A nanobody against a HicA family toxin, substitution by substitution

Let's begin with a histidine. It sits on a helix beside a stretch of beta strand, in the middle of the site we are going to explore. Our target is an addiction module toxin of the HicA family, from Micromonosporaceae, and our binder is a nanobody. The structures and binding outcomes you will see all come from computer prediction, and none has been measured.

Here is the target, which may be one domain of the protein: MRRTDLIKKIHHAAVRAGTTFVLVREGGSHSIFRCGGQCIVVPRHREISEMTARGIMRDLDAVLGKDWWK

And here is the starting nanobody: EVQLVESGGGLVQPGRSLTLSCAASGFISETEQVGWYRQAPGKQRELVAAIQSGATFYADSVKGRFTISRDNAKNSIYLQMNSLRPEDTALYYCARLEFTGDDIRLVWGQGTQVTVSS

Computed backbone of the complex, before any changes:
Amino acid sequence: MRRTDLIKKIHHAAVRAGTTFVLVREGGSHSIFRCGGQCIVVPRHREISEMTARGIMRDLDAVLGKDWWK
Amino acid sequence: EVQLVESGGGLVQPGRSLTLSCAASGFISETEQVGWYRQAPGKQRELVAAIQSGATFYADSVKGRFTISRDNAKNSIYLQMNSLRPEDTALYYCARLEFTGDDIRLVWGQGTQVTVSS
Repeated sequence: MRRTDLIKKIHHAAVRAGTTFVLVREGGSHSIFRCGGQCIVVPRHREISEMTARGIMRDLDAVLGKDWWK
Repeated sequence: EVQLVESGGGLVQPGRSLTLSCAASGFISETEQVGWYRQAPGKQRELVAAIQSGATFYADSVKGRFTISRDNAKNSIYLQMNSLRPEDTALYYCARLEFTGDDIRLVWGQGTQVTVSS
């Protein structure tokens, strides 16, 4: 999954949910975001493995709604 | 192209207030994340407050003391800082999160210094 596609997907879902999706800081290998209080770590690779992407999306179920990414 | 210019910084005593202003040279969509970051000496630049589609975020260290607001008619973002503490001393940047085709980046201005000292 492309990193930009994952981030746009979270961004649009956050807008729909009426919550924020903010970049807290950039690291050398990862970007640190918060979505509605949930801290998420996104690799800075152009392609993110499907396992990693699904893990991030599942971590956001509580904030964005169960299965929001489907 | 959209440029951000911060102002309103200064030297103040602990417990005082300041208002920071950020003037944008053009339109910023309501769905874009815009906000304030700060960089204290020896630390990384970190998010202080953000606003996106009317929703707000505050770092735990400033919650209850700082308020972000946006005036779309003036293309401006504000940070009201109350009950200032020495640990709030930093260079404050107004920033927006920009989506490019293959990446995401922060676009920010030159910064305005806030110094809280006795």

We number each chain sequentially, without an antibody numbering scheme, and our histidine is H11. At the start, the binder's framework residues Y37 and L47, together with Q33 of CDR1 and Q52 of CDR2, hydrogen-bond to the target's strand backbone between F21 and V24. CDR3 lies against the helix.

1. We start in CDR3, with D to T at position 102. Put simply, the binder is predicted to stick just as before. D102 forms salt bridges with the target's R2 and R46, whereas threonine only grazes target T4. The backbone hydrogen bond from binder T31 to target H11 also goes. Those salt bridges apparently add little, perhaps because water competes for the charges.

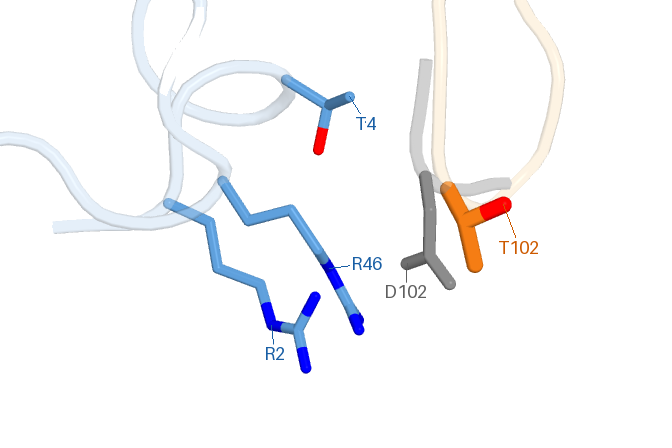
D to T at position 102, with the old side chain in gray, the new one in orange, and target residues R2, T4 and R46 in blue. Here and below, any dashes link polar atoms that lie close in one sampled model; the text goes by what most predictions agree on, which may be fewer bonds.

2. Next comes D to E at position 102. As far as modelled binding goes, this substitution is neutral. Glutamate carries the same charge on a longer side chain, and it keeps the salt bridge to target R46 while losing the one to R2.

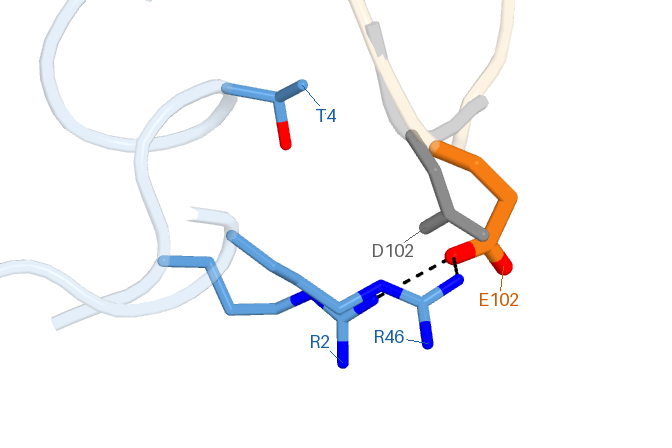
D to E at position 102, beside the target's R2, T4 and R46.

3. Further along CDR3, take I to Y at position 104. The predicted outcome for engagement of the target is no change. Isoleucine rests on target I7. Tyrosine reaches the target's R3, I7, L23 and F33, and hydrogen-bonds to its R3, E26 and S31, while binder T31 loses its bond to target H11. The cost of stripping water from polar groups may offset the new contacts.

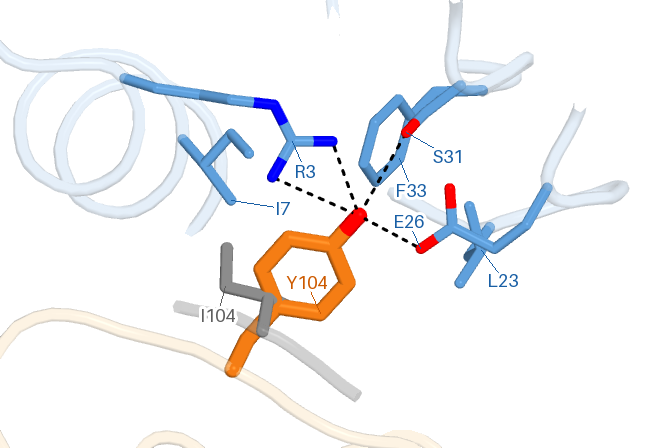
I to Y at position 104, among target residues R3, I7, L23, E26, S31 and F33.

4. Now consider I to N at position 104. In silico, this variant's affinity declines relative to the best design so far, still our starting sequence. Asparagine retains the contact with target I7 and adds T4, but binder T31 and Q52 lose their hydrogen bonds to target H11 and F21, respectively. A small amide probably covers the hydrophobic I7 less well than isoleucine or tyrosine does.

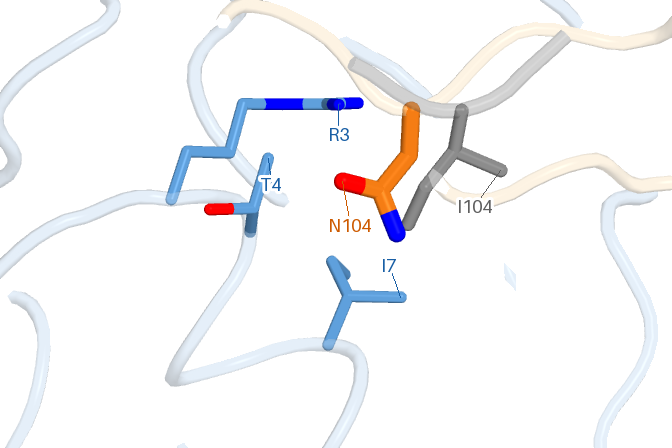
I to N at position 104, with target residues R3, T4 and I7.

5. In CDR2, we have S to D at position 53 together with F to G at position 57. With both introduced, predicted affinity falls. Beforehand, S53 brushes target V15 and F57 lies across the target's T20, V22 and R34. Afterwards, the binder cannot be placed reliably, so we have no new contacts to read. Losing the ring is a plausible cause, but we cannot separate that from adding the charge.

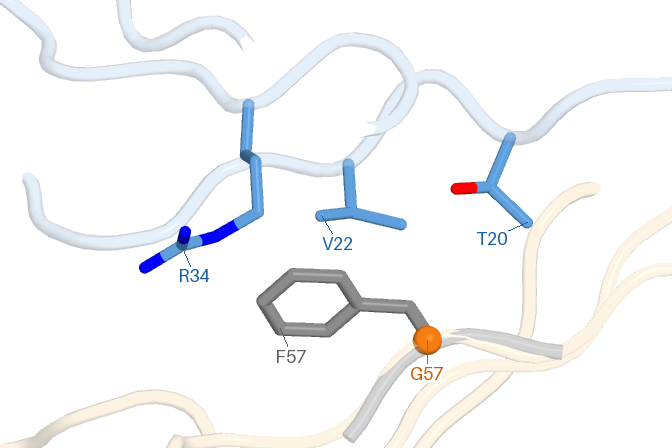
F to G at position 57, with target residues T20, V22 and R34.

6. Back in CDR3, we try D to N at position 102. In short, the binder is expected to hold on about as tightly as before. A hydrogen bond to target R2 replaces both salt bridges, and binder Y37 stops packing against target L23. Here is more evidence that this position can do without a negative charge.

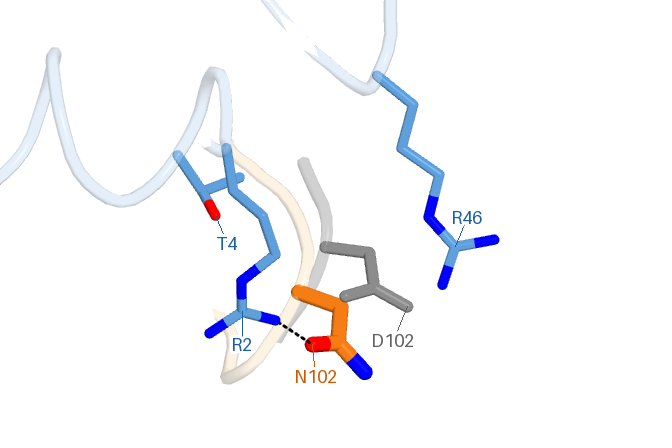
D to N at position 102, near the target's R2, T4 and R46.

7. This variant pairs A to I at position 50 with Q to H at position 52, both in CDR2. For predicted binding, the pair is detrimental. A50 sits just within reach of target V22, and Q52 hydrogen-bonds to target H11 and the backbone of F21. The variant yields no trustworthy bound arrangement. Crowding at 50 or the loss of the amide at 52 could each be responsible.

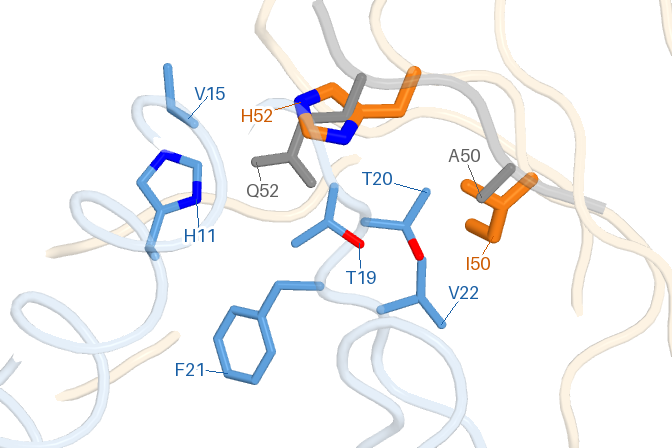
Q to H at position 52 and A to I at position 50, with target residues H11, V15 and T19 through V22.

8. Staying in CDR2, we take S to L at position 53. The computed result is no change in engagement. Leucine turns serine's glancing contact with target V15 into hydrophobic packing. Meanwhile, binder T31 and Q52 give up their hydrogen bonds to target H11 and F21, respectively, so gain and loss may cancel.

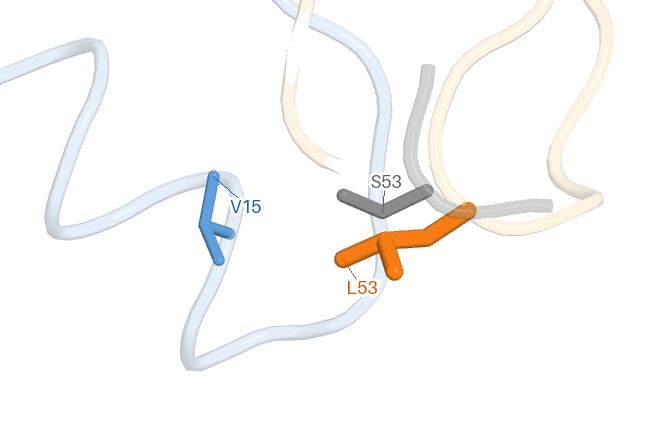
S to L at position 53, next to target V15.

9. Next is F to Y at position 57. Modelled affinity improves over the best design so far, and we carry Y57 forward. The ring still lies on the target's V22 and R34, though no longer on T20. No new hydrogen bond appears, so the contacts don't explain the gain. Possibly a hydroxyl-bearing ring better suits a patch that is part hydrophobic and part charged.

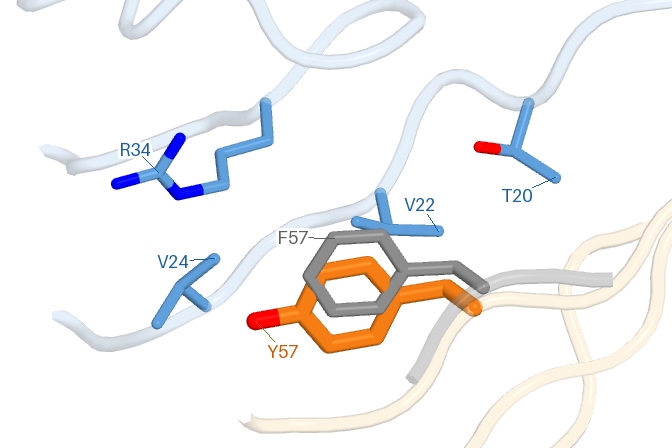
F to Y at position 57, with target residues T20, V22, V24 and R34.

10. On that background comes F to I at position 99, in CDR3. With isoleucine in place, predicted affinity holds steady. Phenylalanine covers I7, K8 and H11 on the target's helix, and isoleucine keeps the last two. A smaller hydrophobic side chain seems sufficient, but with no gain, F99 stays.

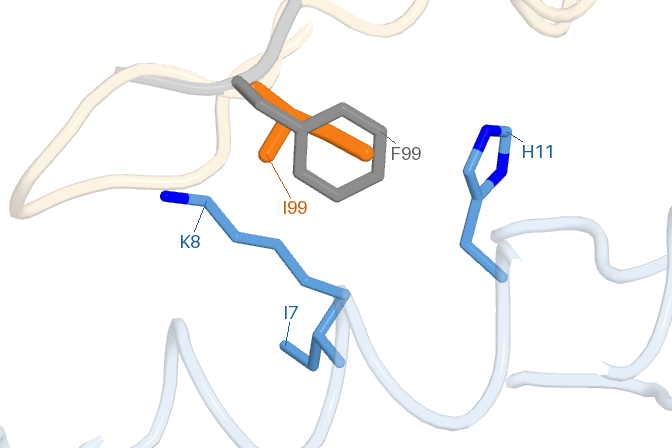
F to I at position 99, against the target's I7, K8 and H11.

11. Nearby, we have G to D at position 101. Simply put, the modelled binder sticks as it did. Glycine skims the target's T4 and K8, while the aspartate residue makes a backbone hydrogen bond to target R2. The added charge forms no salt bridge, and this variant is set aside.

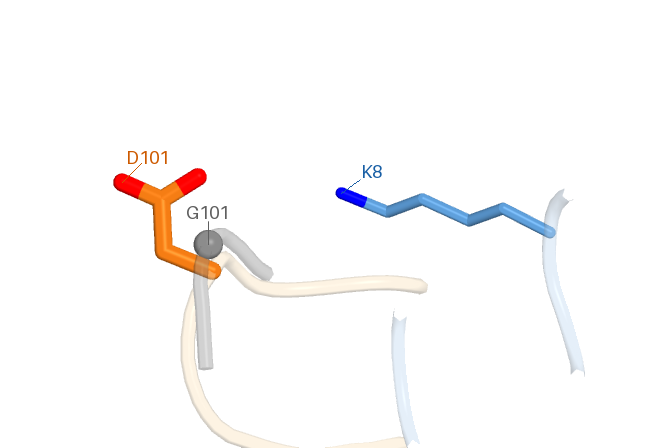
G to D at position 101, with target K8.

12. Now take A to V at position 50. Where computed binding is concerned, this is detrimental. Valine presses on target V22, which alanine hardly reaches. Binder Q33 switches its hydrogen bond from the backbone of target L23 to that of F21, and binder Y57 gains one to target R34. The extra bulk may nudge the binder out of its preferred fit along the strand.

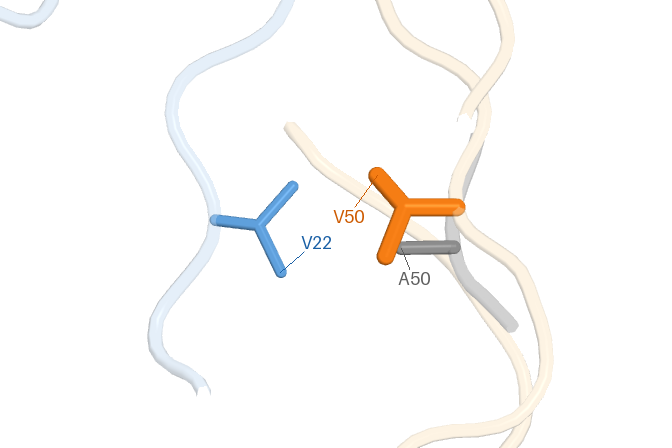
A to V at position 50, beside target V22.

13. Also in CDR2 is A to G at position 55. The predicted outcome is improved engagement, so G55 joins Y57 in the best design so far. Alanine leans on target T19, whereas glycine just brushes T20. Binder Q52 loses its hydrogen bond to target H11, and binder D102 its salt bridge to target R2. These losses don't account for a gain, though glycine may let the loop turn with less strain.

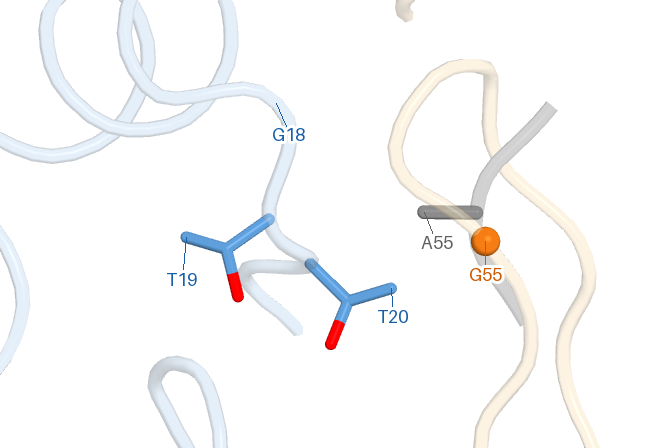
A to G at position 55, with target residues G18, T19 and T20.

14. Here we combine Y to E at position 57 with T to E at position 100, in CDR3. In silico, affinity drops below the best design so far. E57 keeps contact with target V22 and R34, adding a salt bridge to R34 and a hydrogen bond to T20. T100 grazes target K8, but E100 finds no lasting partner. Elsewhere, binder Y37 gains packing on target L23, and binder A50 takes over from L47 against target V22. The ring may be worth more than the salt bridge, although either substitution could be at fault.

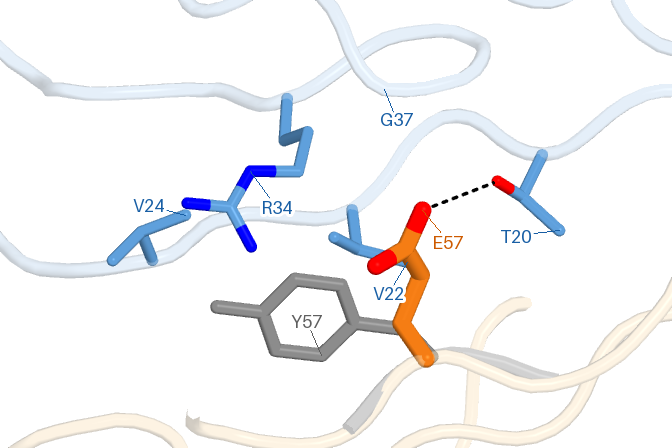
Y to E at position 57, with target residues T20, V22, V24, R34 and G37.

15. Next, in CDR2, comes G to R at position 54. With arginine introduced, predicted affinity falls sharply. Glycine lightly touches the target's G18, T19 and T20 loop, while arginine makes no stable contact. Over in CDR3, D103 gains a salt bridge to target R3, but G101 loses its backbone hydrogen bond to target K8 and I104 leaves target T4. Such distant changes suggest that the whole binder shifts, perhaps because this turn needs glycine's small size or flexibility.

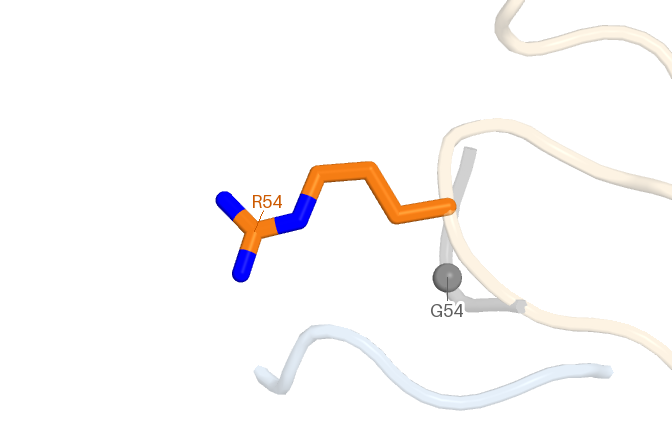
G to R at position 54, with the old binder laid onto the new pose and no target residue close enough to draw.

16. We move to CDR1 for Q to I at position 33. Put simply, the binder is predicted to stick far less tightly. Glutamine rests on target V22 and hydrogen-bonds to the backbone of L23. Isoleucine touches the target's H11, F21 and V22, but its side chain cannot make that bond. Binder L97 also loses its packing on target L23, while binder D102 regains its bridge to target R2. Hydrophobic contact seems a poor replacement for a polar partner at the strand's backbone.

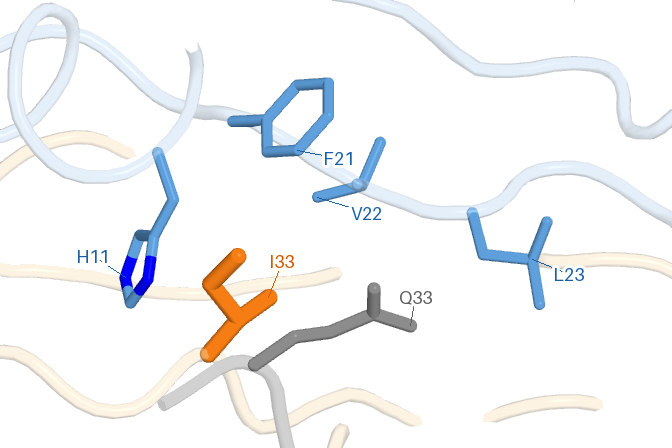
Q to I at position 33, with target residues H11, F21, V22 and L23.

17. This variant joins E to L at position 32, in CDR1, with G to D at position 101. As far as predicted binding goes, the pair is beneficial, and we carry both forward. E32 has no consistent partner, whereas leucine settles against target H11. Position 101 trades its backbone hydrogen bond to target K8 for faint contact with T4 and K8, and binder L97 loses packing on target L23. Aspartate alone is neutral in variant 11, which points toward the leucine, but that background differs and leucine is never tested alone.

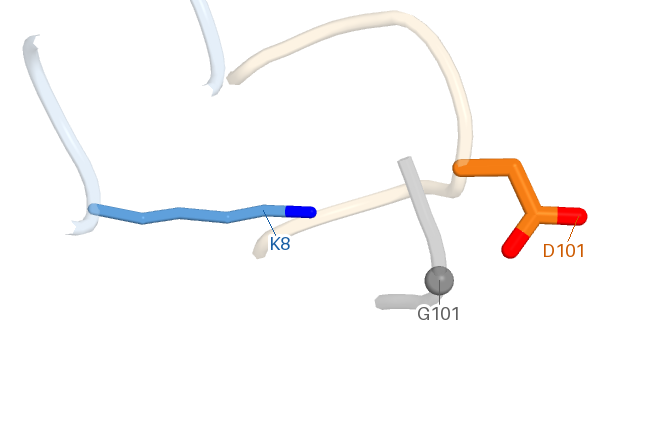
G to D at position 101, shown beside the target's K8.

18. Back in CDR2, we try Q to Y at position 52. The modelled outcome for engagement is a loss. Glutamine contacts target T20 and hydrogen-bonds to the backbone of F21, while tyrosine lies on T20 and V22 without that bond. Binder framework residue Q44 picks up packing and a hydrogen bond with target R25, but binder T31 leaves target V15, and binder T100 loses its backbone bond to target K8. Again, an amide that reaches the strand's backbone appears preferable to bulk.

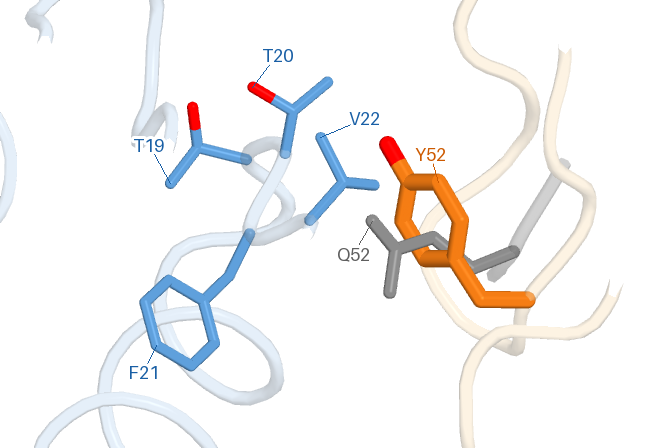
Q to Y at position 52, with target residues T19, T20, F21 and V22.

19. In CDR3, we pair L to D at position 97 with D to N at position 102. Computed affinity falls far below the best design so far. L97 grazes target L23, and aspartate keeps no steady contact. Position 102 goes from brushing the target's R2, T4 and R46 to brushing only T4. Binder L32 comes off target H11, and binder T100 loses its bond to target K8. Since N102 is neutral in variant 6, on the starting background, the likelier cause is a charge at 97, close to the target's hydrophobic L23.

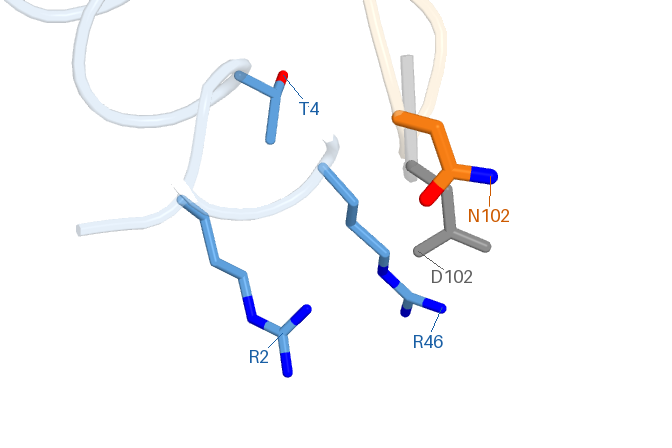
D to N at position 102, with target residues R2, T4 and R46.

So the best design overall is variant 17. It carries E to L at position 32, A to G at position 55, F to Y at position 57 and G to D at position 101. It is predicted to bind far better than the starting nanobody, and its interface is modelled with confidence.

Here is its sequence: EVQLVESGGGLVQPGRSLTLSCAASGFISETLQVGWYRQAPGKQRELVAAIQSGGTYYADSVKGRFTISRDNAKNSIYLQMNSLRPEDTALYYCARLEFTDDDIRLVWGQGTQVTVSS

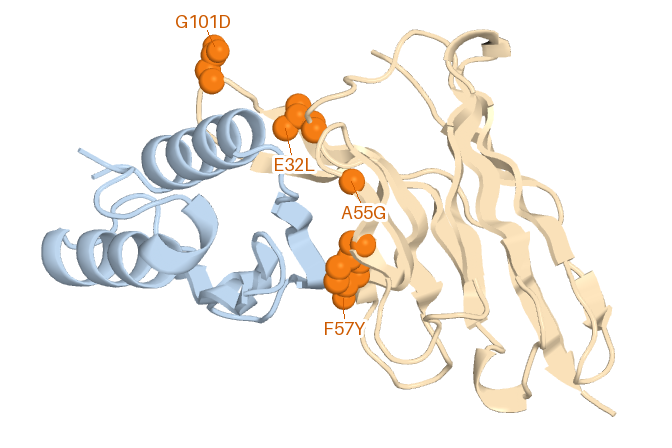
The whole final complex, with the target in pale blue, the binder in pale orange, and side chains that differ from the start as orange spheres.

What, then, does this target want? Along its strand, the predictions favor partners for the backbone. The binder's Q33 and Q52 hydrogen-bond to target L23 and F21, supported by framework Y37 and L47, which no variant tests. Over the target's V22 and R34, they favor an aromatic ring at binder position 57, with tyrosine ahead of phenylalanine. Nearby, they favor small residues: alanine at 50 and glycine at 54 and 55.

On the helix, the predictions favor hydrophobic cover for target H11 and I7. In the binder, that means leucine at 32, tested only alongside D101, phenylalanine or isoleucine at 99, and isoleucine or tyrosine at 104. The charge at 102 appears optional.

For predicted affinity, avoid trading either glutamine for a hydrophobic or aromatic residue, adding bulk at 50, or placing arginine at 54, asparagine at 104 or, probably, aspartate at 97. And be wary of judging a substitution by the contacts it adds, because in these models a side chain can touch more of the target while the binder holds no better.